The target is a beta-lactamase-inhibitor-like PepSY-like domain-containing protein from Pedobacter.

Target sequence: MKYALTFLLCLFGLFSCAQHFKLNQLESLIGQPVSSVTDSLVQHRWEVRPELSGKQGHQLYKTFSFGNHASEQGKALSWFRIQADNEITNQLYYQVSGAEAYQLILEEIKQTGAEKKDIQEIEAQQISTYYISTDYIFQTIVGNDSYTIMVMPNQ

Starting nanobody, numbered sequentially: QVQLQESGGGLVQAGGSLRLSCAASGRTSDSPIMGWFRQAPGKEREFVAAVNLVINRTYNADSVKGRFTISRDNAKNTVSLQMNSLKPEDTAVYYCAAGSLNIKFASEYDYWGQGTQVTVSS

All structures here are computed, and whether a substitution strengthens, weakens or preserves binding is predicted rather than measured.

The first mutant is N102D+F105D, in the binder's CDR3. N102 grazes target Q83 and Y93, while F105 rests against target Q59, L60, Y61 and Q83. Predicted affinity decreases relative to the baseline, here the starting design. No reliable binding pose emerges. Replacing a well-seated aromatic ring with a charge is probably costly, although the two substitutions cannot be separated.

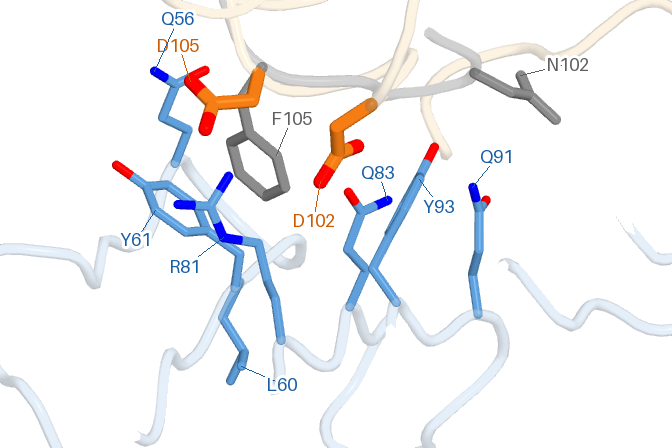
N102D+F105D laid onto the earlier pose near target Y61, Q83 and Y93, with old side chains gray, new ones orange and target residues blue. These views use one predicted model apiece and draw its polar contacts as dashes; a bond that most other predictions lack is treated as absent in the text.

In K104Y+D110A, also in CDR3, the original K104 forms a salt bridge with target D85, and D110 lies near the like charge of target E123. This mutant is predicted to be a stronger binder and becomes the baseline. Y104 lies against target Q59, and A110 only brushes E123. Aromatic packing, relief of repulsion or both may outweigh the lost salt bridge.

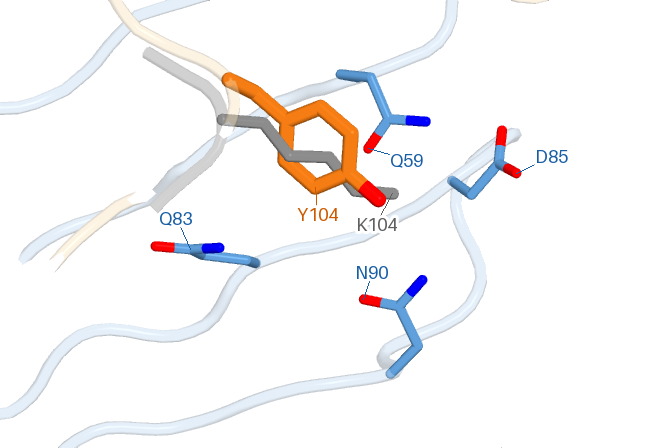
K104Y beside target Q59, Q83 and D85.

D30Y alters a CDR1 residue in light contact with target E121, I122 and E123. In the modelled complex it enhances affinity, and it is carried forward. Y30 merely skims target Q120, E121 and I122, and binder L101 loses its packing with I122, so direct contacts explain little. Removing a negative charge near two glutamates may be what helps.

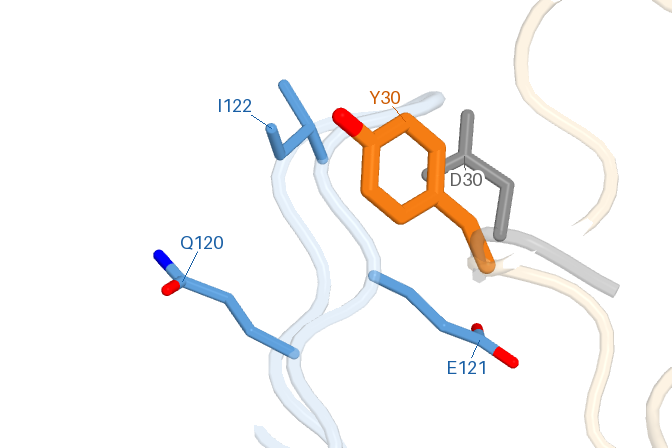
D30Y near target Q120, E121 and I122.

F105W enlarges the CDR3 ring that now covers target G54, K55, Q56, Q59, L60 and Y61. Predicted affinity is diminished versus the baseline. W105 gains a hydrogen bond to target Q83 but no longer packs against G54, K55 or Q56. The smaller phenylalanine appears to fit this surface better.

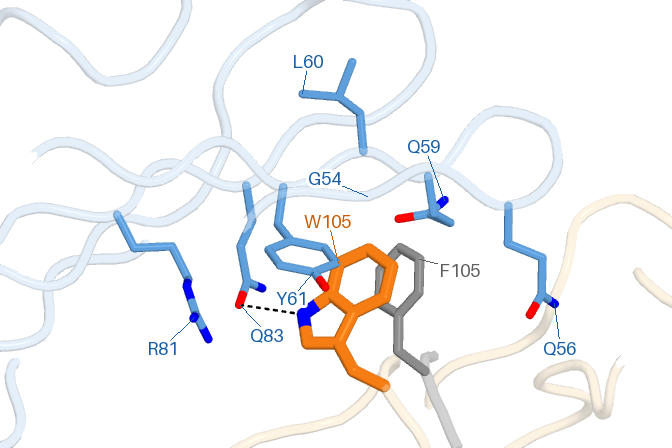
F105W among target G54, Q56, Y61 and Q83.

N52F+Y104Q replaces N52 in CDR2, which hydrogen-bonds to target Y130, and Y104, which leans on target Q59. Computed affinity decreases sharply, and the binder cannot be placed with confidence. Phenylalanine cannot make asparagine's hydrogen bond and glutamine lacks tyrosine's ring, so either substitution could be responsible.

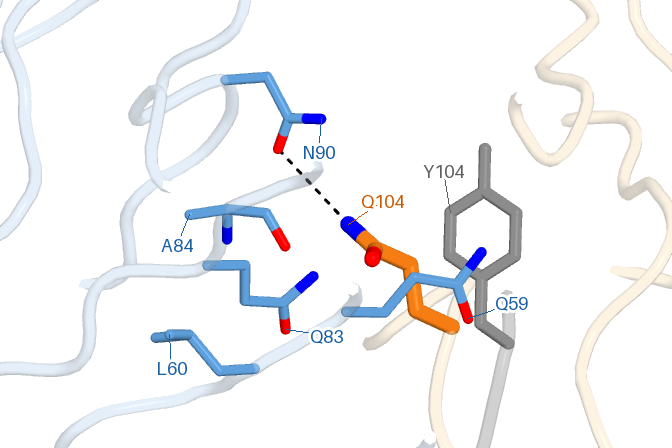
Y104Q near target Q59, L60 and N90.

In Y59W+L101I, the binder's Y59 in CDR2 starts with a glancing contact to target M152, and L101 in CDR3 with a backbone hydrogen bond to target Y93. The mutant is expected to bind more weakly than the baseline. Yet W59 settles against M152, and I101 keeps the hydrogen bond while adding packing with Y93. These contacts do not account for the decline.

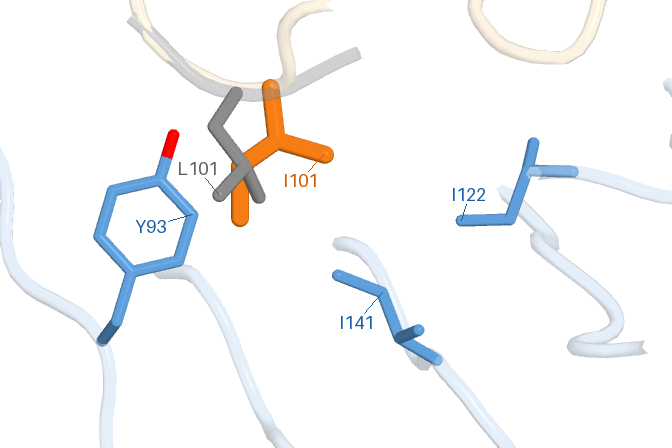
L101I near target Y93, I122 and I141.

S29V changes a CDR1 serine with no consistent target contact. The substitution is predicted to enhance affinity and joins the baseline. V29 lightly meets target I122 and E123. Elsewhere, binder P32 gains packing with target Y130 and binder Y111 with E123, although binder N102 loses a hydrogen bond to target Q83. Valine may help seat the loop as a whole.

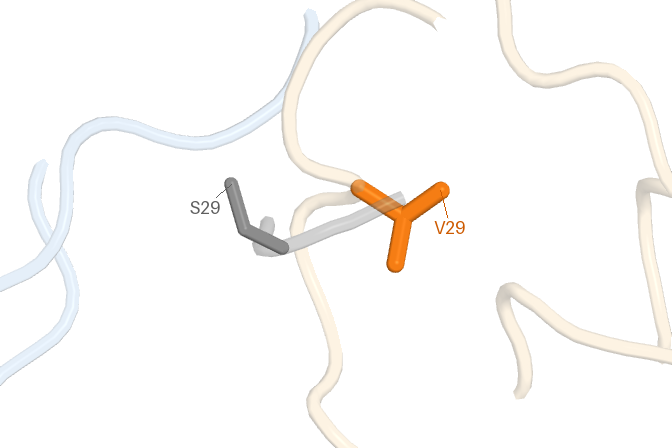
S29V with the old binder laid onto the new pose and no target residue close enough to draw.

V54R+Y111K involves V54 in CDR2, which sits against target D118 and Y130, and Y111 in CDR3, which both hydrogen-bonds to and lies against target E123. Modelled affinity is greatly diminished. R54 keeps contact with Y130 and hydrogen-bonds to target Q120, but K111 finds no stable partner. Neither new positive charge pairs with the nearby acid, and losing the tyrosine's contacts plausibly contributes.

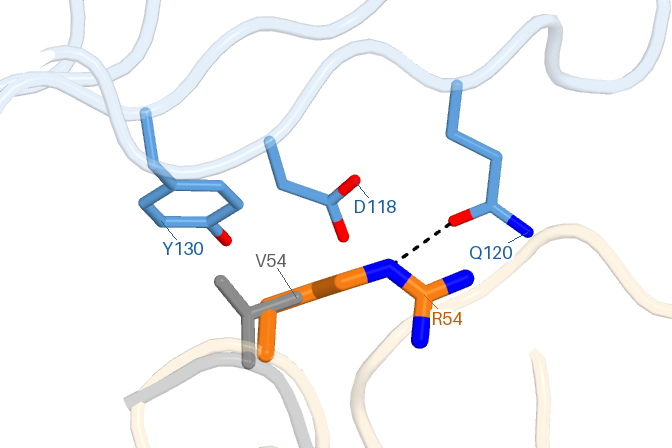
V54R near target D118, Q120 and Y130.

Y104K restores the original CDR3 lysine in place of the tyrosine resting on target Q59. Predicted affinity falls far below the baseline. The salt bridge to target D85 returns, and the pose shifts. Because this substitution stands alone, it shows that the predictions prefer tyrosine here, probably because its broad ring steadies the loop better than an exposed ion pair does.

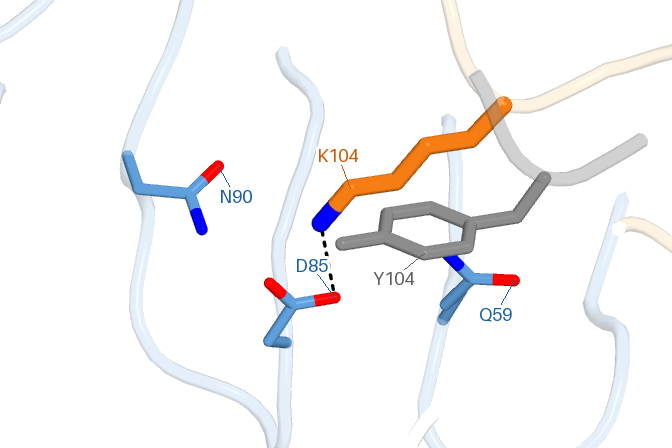
Y104K beside target Q59, D85 and N90.

In P32L+R57T, the outgoing P32 in CDR1 contacts target Y130, and R57 in CDR2 lies along target M152. The mutant is computed to be a much weaker binder. L32 meets target Q120 and I122 instead of Y130, T57 makes no lasting contact, and binder Y111 loses its hold on target E123. Drawing away from both Y130 and M152 may explain the drop.

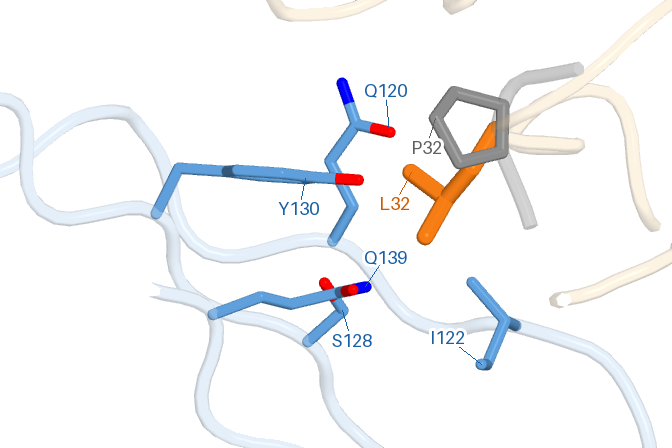
P32L near target Q120, I122 and Y130.

Y30M+I55K exchanges Y30 in CDR1, now against target I122, and I55 in CDR2, which nestles against target Y130 and I137. The pair strongly reduces predicted affinity, and no dependable pose is found. A charged lysine is likely a poor match for that hydrophobic patch, though the loss of the tyrosine may also count.

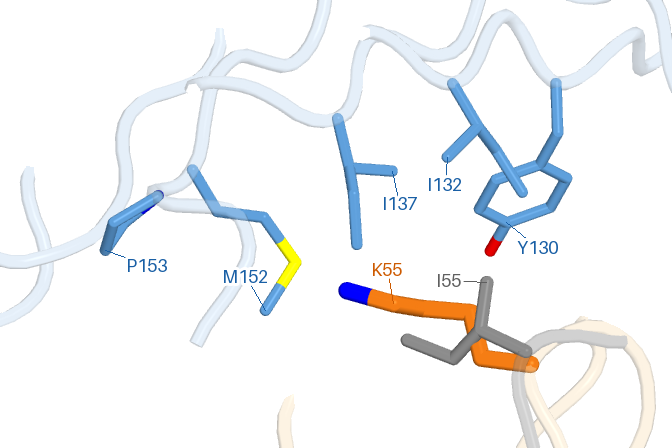
I55K laid onto the earlier pose near target Y130, I137 and M152.

T28S removes a methyl group from a CDR1 residue that only skirts target Q120, E121, I122 and E123. Predicted affinity stays about the same, and the baseline keeps threonine. S28 makes similarly faint contacts, while binder Y111 loses its packing with E123. The methyl group seems to matter little at this edge of the interface.

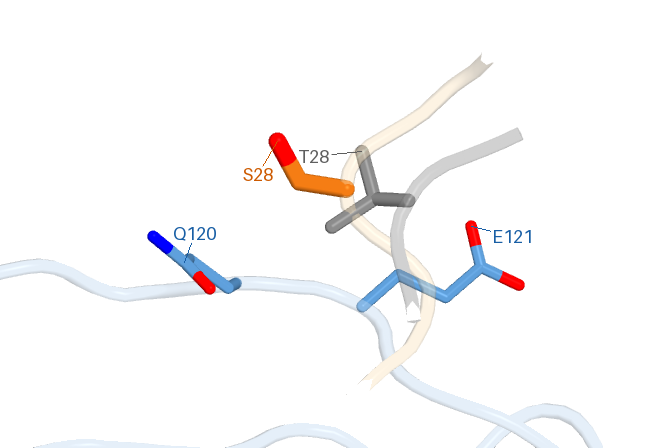
T28S near target Q120 and E121.

V29N puts an amide in place of the CDR1 valine that brushes target I122 and E123. Computed affinity decreases steeply relative to the baseline. N29 lies against target E121, but binder P32 loses its contact with target Y130, and binder Y111 its hydrogen bond to E123. Both serine and asparagine fare worse than valine, suggesting that a small nonpolar side chain positions this loop best.

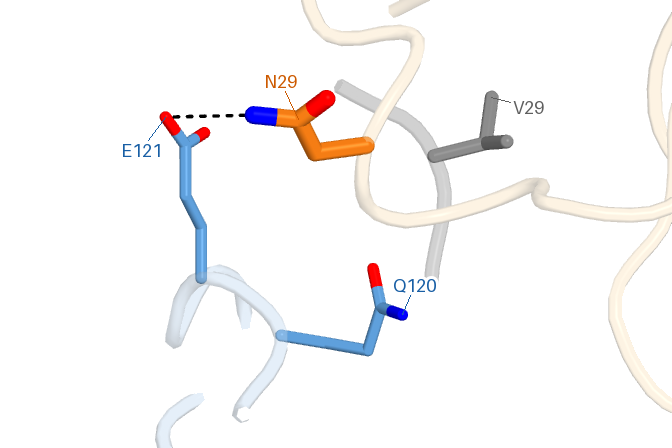
V29N near target Q120 and E121, with the old binder laid onto the new pose.

S31T+P32D changes neighbors in CDR1: S31 has no persistent target contact, and P32 rests on target Y130. This mutant is predicted to bind more strongly and becomes the baseline. T31 just reaches target Q120, while D32 stays against Y130 and hydrogen-bonds to both it and target Q139. A carboxylate suits those hydroxyl and amide donors and may explain the gain, although threonine's share is untested.

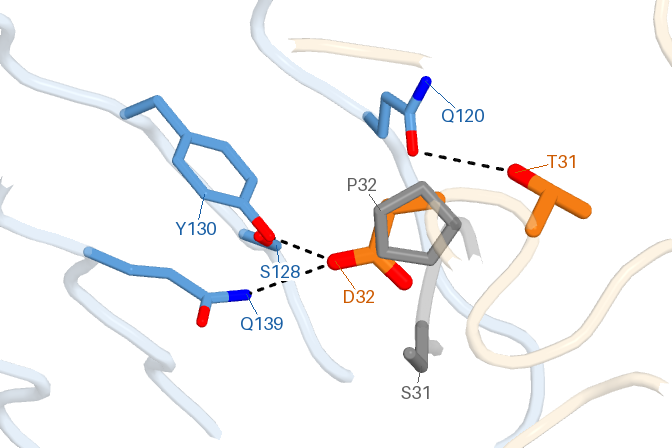
S31T+P32D near target Q120, Y130 and Q139.

N52L+R57K lies in CDR2, where N52 hydrogen-bonds to target Y130, and R57 runs along target M152 and Q155 while hydrogen-bonding to the backbone of target P153. In the model, the pair greatly reduces affinity. L52 makes only slight contact with Y130 and M152. K57 stays against M152 but bonds to the backbone of Q155 instead, and binder I55 loses contact with M152. Specific hydrogen-bond geometry probably matters here, beyond size or charge.

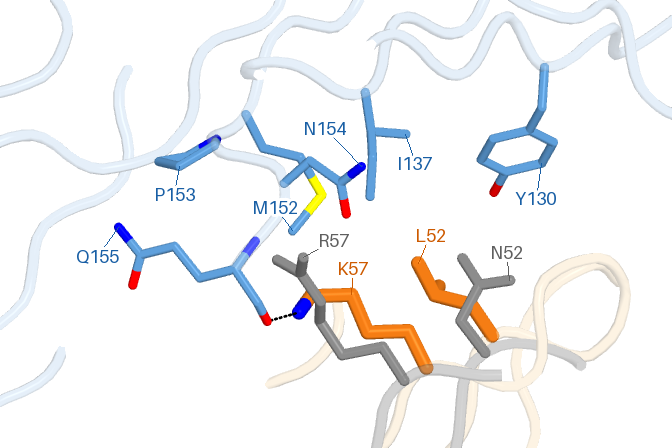
N52L+R57K near target Y130, M152, P153 and Q155.

The best design overall carries S29V+D30Y+S31T+P32D+K104Y+D110A. It is predicted to bind far better than the starting nanobody, with a confidently modelled interface.

Final sequence: QVQLQESGGGLVQAGGSLRLSCAASGRTVYTDIMGWFRQAPGKEREFVAAVNLVINRTYNADSVKGRFTISRDNAKNTVSLQMNSLKPEDTAVYYCAAGSLNIYFASEYAYWGQGTQVTVSS

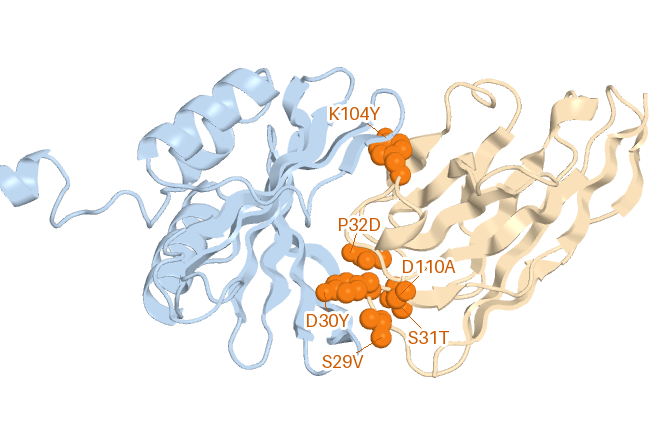
The final complex, with the target pale blue, the binder pale orange and side chains that differ from the start as orange spheres.

The predictions favor a binder that surrounds target Y130 with hydrogen-bonding side chains, D32 and N52, and aliphatic ones, V54 and I55. Beside these, binder R57 lies along target M152 and bonds to the P153 backbone. In CDR3, they favor phenylalanine at 105 over target G54, K55, Q56 and Q59 to Y61, and tyrosine at 104 against target Q59. The binder's L101 backbone bond to target Y93 and its E108 salt bridge to target R81 complete this face. Near target E121 to E123, they favor valine at binder position 29 and uncharged residues at 30 and 110.

Single substitutions argue against a polar residue at 29, aspartate at 30, lysine at 104 and tryptophan at 105. Paired substitutions caution, less conclusively, against charge at 54, 55, 105 or 111 and against replacing N52 or R57. An added salt bridge or hydrogen bond does not by itself improve predicted binding when it costs well-fitted packing.